Designing an antibody Fv against a Subtercola boreus transposase

How does an antibody hold a surface where acidic side chains lie among leucines, aromatic rings and arginines? Charged groups give up water reluctantly, while greasy ones favor burial, and this site on a transposase from Subtercola boreus presents both. Every structure and binding effect described here is computed, and none is an experimental measurement.

The target sequence is: MVGEPETLSAFELDLDNELITYDPKPKKARAWVRYGGRPMKVNVYVLAFTADAVRIRWVNREKNRQEAWVWRPAVENAPWVEL

The starting Fv is: VH: QVQLQQSGSEMARPGASVKLPCKASGDLLIYRYFHWVKQRHGHGPEWIGNINTRRDYTNYAEKFKNKVTLTVDRSSRTVYMHLSRLTSEDSAVYYCTRSENQTRLKYWGQGTSLTVSS VL: DILMTQTPLSLPVSLGDQASISCRSSQNLLDYDGQNYLEWYLQRPGQSPKLLIYKASNRESGVPDRFSGSGSGTDFTLKISRVEAEDLGIYYCFQSLFLPRTFGGGTKLEIK

Here is the predicted structure of the unmutated complex.
Amino acid sequence: MVGEPETLSAFELDLDNELITYDPKPKKARAWVRYGGRPMKVNVYVLAFTADAVRIRWVNREKNRQEAWVWRPAVENAPWVEL
Amino acid sequence: QVQLQQSGSEMARPGASVKLPCKASGDLLIYRYFHWVKQRHGHGPEWIGNINTRRDYTNYAEKFKNKVTLTVDRSSRTVYMHLSRLTSEDSAVYYCTRSENQTRLKYWGQGTSLTVSS
Amino acid sequence: DILMTQTPLSLPVSLGDQASISCRSSQNLLDYDGQNYLEWYLQRPGQSPKLLIYKASNRESGVPDRFSGSGSGTDFTLKISRVEAEDLGIYYCFQSLFLPRTFGGGTKLEIK
């Protein structure tokens, strides 16, 4: 059973003072995500960003769409890795 | 009551650089997005980019990425737009504007008219 | 870049007329929060742009109720129920969702 990925909260994103900006052509990257505290690196699309954070989208091993907000350092400009 | 104070007119020669100020009053500069807009005479406005003054985080339209640098001096509550390698194409009015806590551009400076001529 | 297409380019009116201005976005401006990130600005000659409408349909404080915005997704409309002299100028739509943020080409509201 796959749990939900950890995502930054609205408070952590500081949405009262931040602007979310979308990339009209989401870019491929690799990113660290967490499931119940367990880190793993996944192939992602970078959808949106603030000054400190990035919204990413990926597909898990069960082919379900996942999304999360992560801090910018979690995202690496690296080519996708095959399953 | 937010006022954005810009210089009225600037003159420059081709190849030079200029630094356009936008001084904010009435509000703390921290935790705010300031945007810059170019408008050539007889044309519509064009969004250049923005700066988050808490982190000095910037976003630029691709066409301005190698022309424009945005900075902030917190001690003077001033945002600056640096334009480099000026040409006659850079002759325009440049507005600074601050977004409200939503994405809307509510507060506008009066604009700086930049003329680039030999 | 997101293309914002306004029609008409010029809109001649008599004072008291109804006016309608259209804006079409090349991409959907409706975000996950259910809001359309589309704004309308008026620029009078020699002045900075002035915000009229935000999130497609919300009037900014101090804007007369003769201004109304509508639409969703890619198609948006600004209506002025009874044009007054102070309403003359150039109207711009603006998308505030995507990088870069982009203005429409403008619609000049002018006297016949």

Antibody residues carry H: for the heavy chain or L: for the light chain, and target residues have no prefix. Numbering runs sequentially along each chain and follows no antibody scheme. Each variant is compared with the baseline, the best design so far.

What happens if we change H:tyrosine 33 to phenylalanine and H:asparagine 101 to aspartate? The variant scores far below the baseline. In CDR-H1, H:Tyr33 hydrogen-bonds to Glu18 and rests against Glu18 and Leu19, while H:Asn101 in CDR-H3 has no consistent partner. The variant cannot be placed reliably on the target. Losing the hydroxyl or adding an acid near an acidic surface could each be responsible.

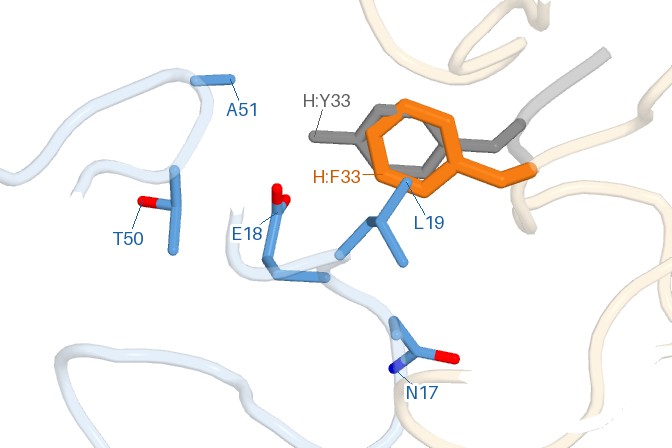
H:tyrosine 33 to phenylalanine is shown near Glu18 and Leu19, with the old side chain gray, the new one orange and target residues blue. The close-ups each come from a single predicted structure, whose polar contacts are dashed; a bond that most other predictions lack is treated as absent in the text.

What about H:arginine 54 to serine, L:aspartate 31 to glycine and L:phenylalanine 98 to serine? Predicted binding is weaker. H:Ser54 loses the arginine's salt bridges to Asp14 and Asp52. L:Gly31 only grazes Tyr22, to which the aspartate hydrogen-bonds, and L:Ser98 keeps the ring's contact with Pro24 but not with Tyr22. The backbone hydrogen bond from L:Leu99 to Tyr22 also goes, so several losses may share the blame.

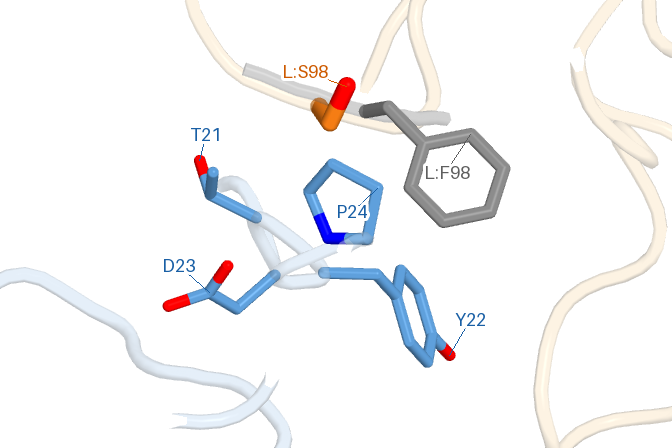
L:phenylalanine 98 to serine is shown beside Tyr22 and Pro24.

Suppose we remove two hydroxyls, changing H:tyrosine 57 to phenylalanine and L:tyrosine 32 to phenylalanine? Predicted affinity increases, and both replacements enter the baseline. In CDR-H2, H:Phe57 gives up a hydrogen bond to Arg72 but still lies against Thr50, Ala51 and Arg72, and now reaches Phe49. In CDR-L1, the ring at L:32 shifts from Arg55 to Ile20. Elsewhere, H:Asn59 meets Phe49 and L:Arg101 bonds to the Ile20 backbone. Better nonpolar contact is a plausible reason, though neither replacement is tested alone.

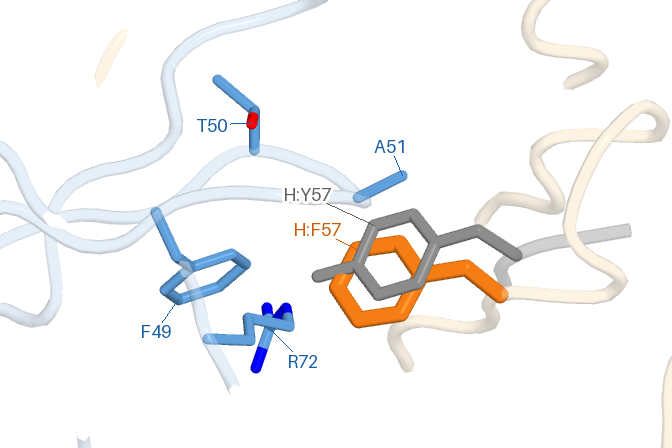
H:tyrosine 57 to phenylalanine is shown among Phe49, Thr50, Ala51 and Arg72.

How does the site respond to H:asparagine 59 to tyrosine with L:leucine 99 to phenylalanine? Predicted binding is much weaker. In the baseline, H:Asn59 touches Phe49, and L:Leu99 in CDR-L3 pairs its backbone with that of Tyr22. No dependable arrangement emerges for the variant, so crowding by the larger rings is only a guess.

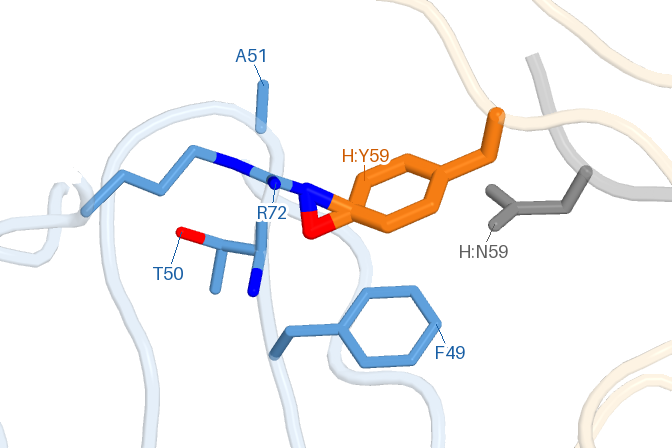
H:asparagine 59 to tyrosine is shown near Phe49 and Thr50.

What does H:tyrosine 33 to isoleucine do alone? It scores far below the baseline. Here the tyrosine hydrogen-bonds to the Ala51 backbone as well as to Glu18, and covers Leu19. With isoleucine the complex is uncertain, which suggests that a branched hydrocarbon cannot stand in for the ring and its hydroxyl.

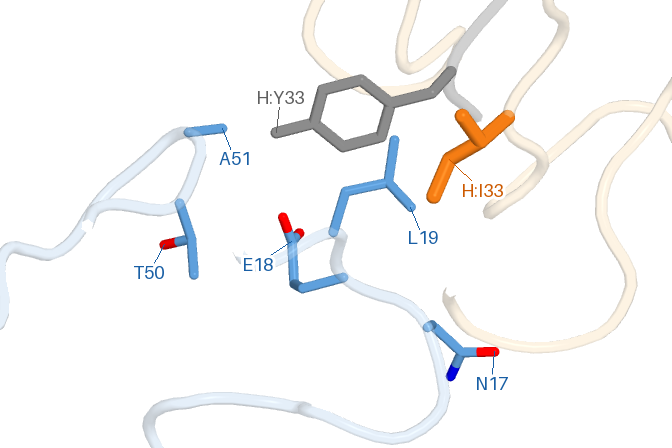
H:tyrosine 33 to isoleucine is shown with Glu18, Leu19 and Ala51.

And if we change H:arginine 55 to leucine and H:glutamine 102 to aspartate? Predicted affinity decreases. H:Leu55 keeps the contact with Ala51 but cannot form the arginine's salt bridge to Asp52. H:Gln102 leans on Leu15, whereas the aspartate merely brushes Leu19. Both replacements make the antibody more negative, which probably suits this acidic site poorly.

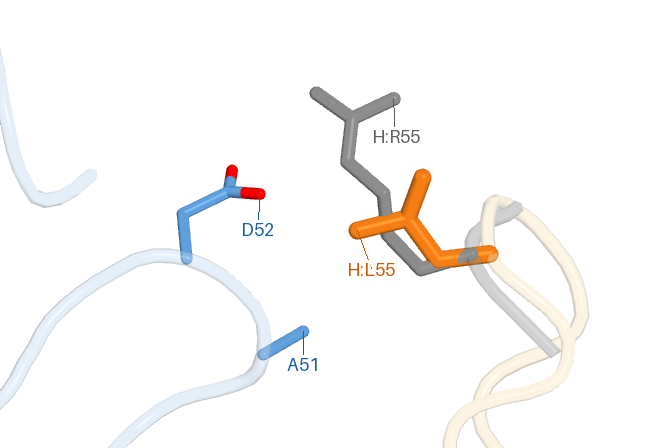
H:arginine 55 to leucine is shown beside Ala51 and Asp52.

What follows from L:aspartate 31 to serine? Predicted binding is stronger, and the serine joins the baseline. The aspartate's hydrogen bond to Tyr22 disappears, leaving only a glancing contact, but neighboring L:Phe32 gains contact with Trp69. That new packing, or relief from partly burying a charge, may outweigh the lost bond.

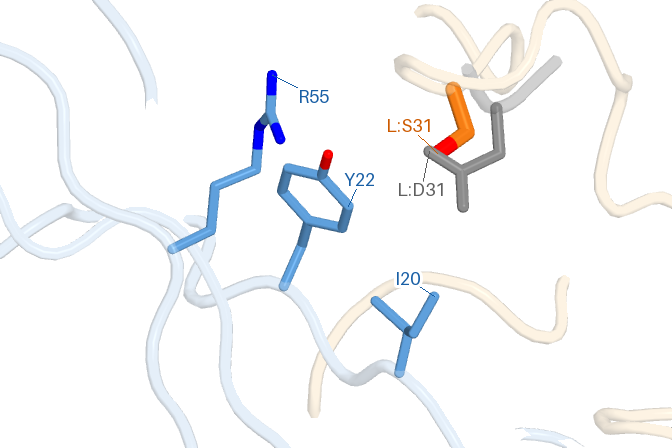
L:aspartate 31 to serine is shown near Ile20, Tyr22 and Arg55.

Where does H:arginine 55 to lysine leave us? The variant scores about level with the baseline, which stays as it is. Lysine rests against Asp52 instead of Ala51 and preserves the salt bridge to Asp52. Either positive side chain appears to serve.

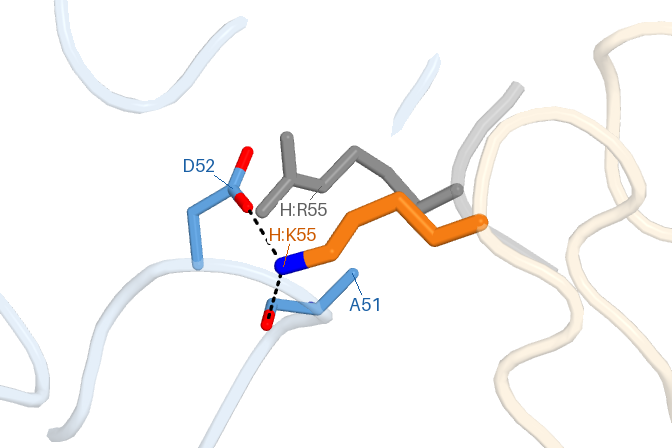
H:arginine 55 to lysine is shown with Ala51 and Asp52.

What comes of L:leucine 97 to valine together with L:phenylalanine 98 to asparagine? Predicted affinity decreases sharply. Both original CDR-L3 residues lie against Tyr22, with L:Leu97 also bonding to its backbone and L:Phe98 reaching Pro24. The variant has no trustworthy placement. Shortening one side chain and making the other polar may remove the support for this backbone pairing.

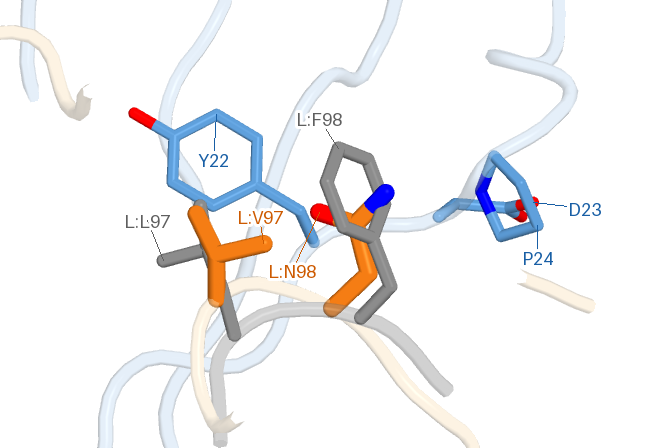
L:leucine 97 to valine and L:phenylalanine 98 to asparagine are shown near Tyr22 and Pro24, with the variant laid onto the earlier design's pose.

How about H:leucine 29 to glutamate with H:arginine 55 to tyrosine? This pair scores below the baseline. Position H:29 makes no lasting target contact in either form. H:Tyr55 touches Ala51 and Asp52, but offers Asp52 a neutral hydrogen bond in place of a salt bridge. Meanwhile H:Arg32 trades its hydrogen bond to Asn17 for salt bridges to Asp14 and Glu18. Those gains apparently fail to offset the lost positive charge, the added acid, or both.

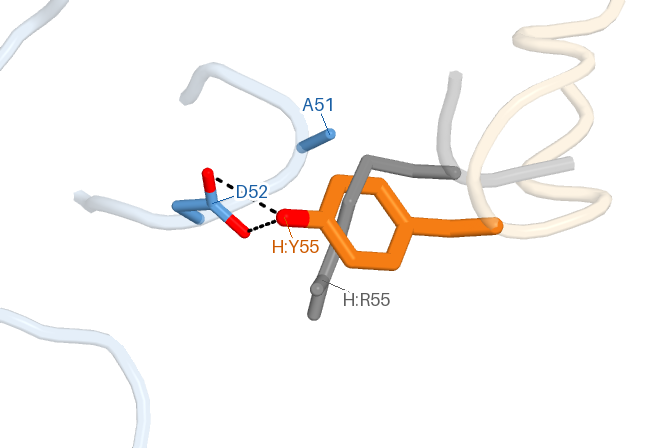
H:arginine 55 to tyrosine is shown next to Ala51 and Asp52.

What if H:tyrosine 33 to phenylalanine is the only replacement? Predicted binding is far weaker. Phenylalanine retains the ring but lacks the hydroxyl that bonds to Glu18, and the antibody no longer settles convincingly on the target. This isolates the hydroxyl as important, and its loss could by itself account for the first variant.

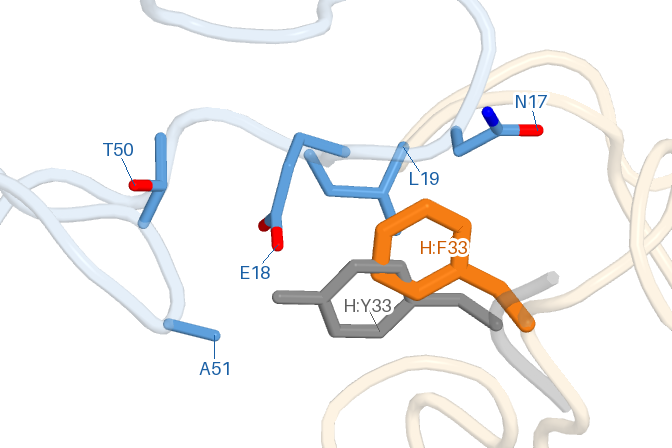
H:tyrosine 33 to phenylalanine is shown near Glu18 and Leu19, with the variant superimposed on the earlier design's pose.

What happens when H:tyrosine 33 to phenylalanine comes with L:phenylalanine 98 to tyrosine and L:arginine 101 to glutamine? The variant scores far below the baseline, and the antibody sits differently. H:Phe33 leaves Glu18 and Leu19 for Asn17, and L:Tyr98 keeps Tyr22 but exchanges Pro24 for Ile20. L:Gln101 touches Leu19 without the arginine's hydrogen bonds to Thr21 and the Ile20 backbone. The missing bonds probably help set the orientation.

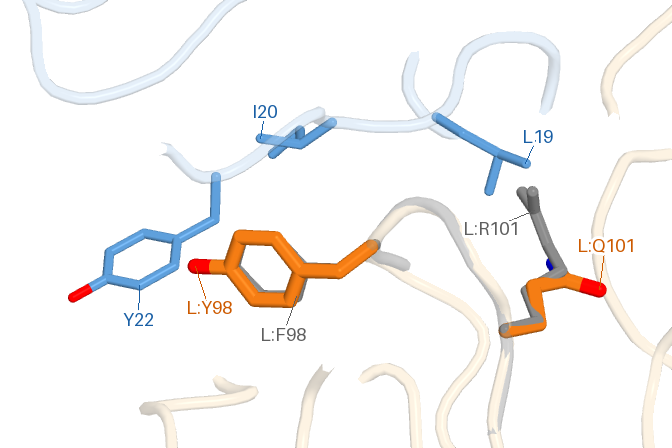
L:phenylalanine 98 to tyrosine and L:arginine 101 to glutamine are shown near Leu19, Ile20 and Tyr22, with the old binder laid onto the new pose.

How do H:arginine 32 to serine and H:phenylalanine 57 to glutamate fare? Predicted affinity decreases greatly. In the baseline, H:Arg32 hydrogen-bonds to Asn17, and H:Phe57 covers Phe49, Thr50, Ala51 and Arg72. Glutamate might seem a partner for Arg72, but no reliable complex results. Putting a charge on that largely nonpolar contact is a likely cost, though we cannot separate it from losing H:Arg32.

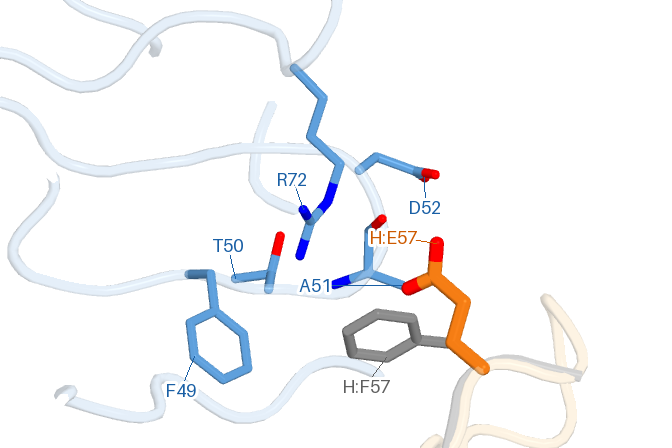
H:phenylalanine 57 to glutamate is shown near Phe49, Ala51 and Arg72, with the variant overlaid on the earlier design's pose.

What do we get from H:arginine 55 to lysine, H:serine 99 to lysine and H:asparagine 101 to arginine? Predicted binding is stronger, and all three pass into the baseline. In CDR-H3, H:Lys99 keeps the serine's contact with Leu19 and adds hydrogen bonds to the backbone of Asp16 and Glu18, while H:Arg101 just reaches Asp16. H:Lys55 retains the Asp52 salt bridge and bonds to the Ala51 backbone. Since that replacement is neutral alone, the gain probably involves the CDR-H3 pair, through new bonds and added positive charge.

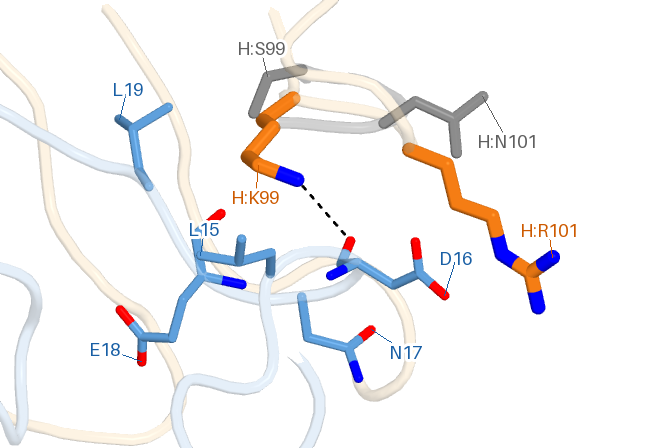
H:serine 99 to lysine and H:asparagine 101 to arginine are shown beside Asp16, Glu18 and Leu19.

On this baseline, what is the effect of H:tyrosine 33 to phenylalanine with H:arginine 101 to aspartate? Predicted binding is much weaker. H:Phe33 keeps Leu19 but loses Glu18, and H:Asp101 finds no regular partner. H:Arg54 loses its salt bridges to Glu18 and Asp52, although H:Lys55 and H:Gln102 pick up other bonds. The missing hydroxyl is again a likely cause, and repulsion from Asp16 may add to it.

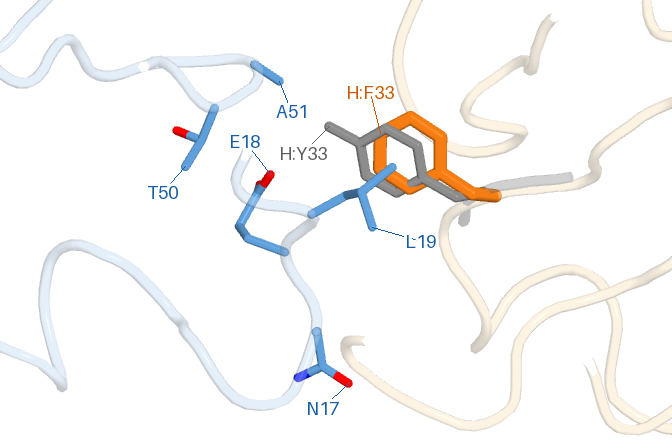
H:tyrosine 33 to phenylalanine is shown with Asn17, Glu18 and Leu19.

The best design therefore carries H:Lys55, H:Phe57, H:Lys99, H:Arg101, L:Ser31 and L:Phe32. It scores far above the start, and its interface is predicted with confidence.

Its sequence is: VH: QVQLQQSGSEMARPGASVKLPCKASGDLLIYRYFHWVKQRHGHGPEWIGNINTRKDFTNYAEKFKNKVTLTVDRSSRTVYMHLSRLTSEDSAVYYCTRKERQTRLKYWGQGTSLTVSS VL: DILMTQTPLSLPVSLGDQASISCRSSQNLLSFDGQNYLEWYLQRPGQSPKLLIYKASNRESGVPDRFSGSGSGTDFTLKISRVEAEDLGIYYCFQSLFLPRTFGGGTKLEIK

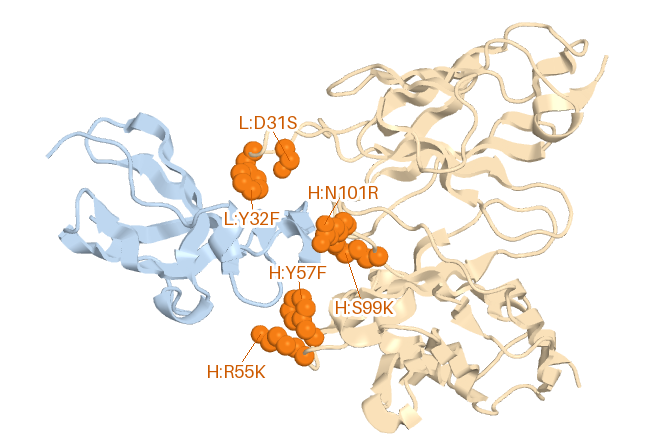
The whole final complex is shown with the target pale blue, the binder pale orange and the side chains that differ from the start as orange spheres.

So what does this target want from a binder? The predictions favor tyrosine at H:33, with its hydroxyl on Glu18 and its ring against Leu19. Around it they favor positive side chains: H:Arg32 facing Asp14, H:Arg54 bridging Glu18 and Asp52, lysine or arginine at H:55 for Asp52, and H:Lys99 with H:Arg101 near Asp16. Phenylalanines at H:57 and L:32, favored as a pair, cover the patches around Phe49 and around Ile20 and Trp69, and serine is preferred to aspartate at L:31. In CDR-L3, the predictions favor keeping L:Leu97, L:Phe98 and L:Leu99 along Tyr22, with L:Arg101 bonded to Ile20 and Thr21.

Most clearly, they disfavor replacing H:Tyr33 with phenylalanine or isoleucine. With less certainty, because these replacements come in groups, they disfavor new acids in the heavy-chain loops, neutral residues at H:54 or H:55, larger rings at H:59 and L:99, and small polar residues at L:98.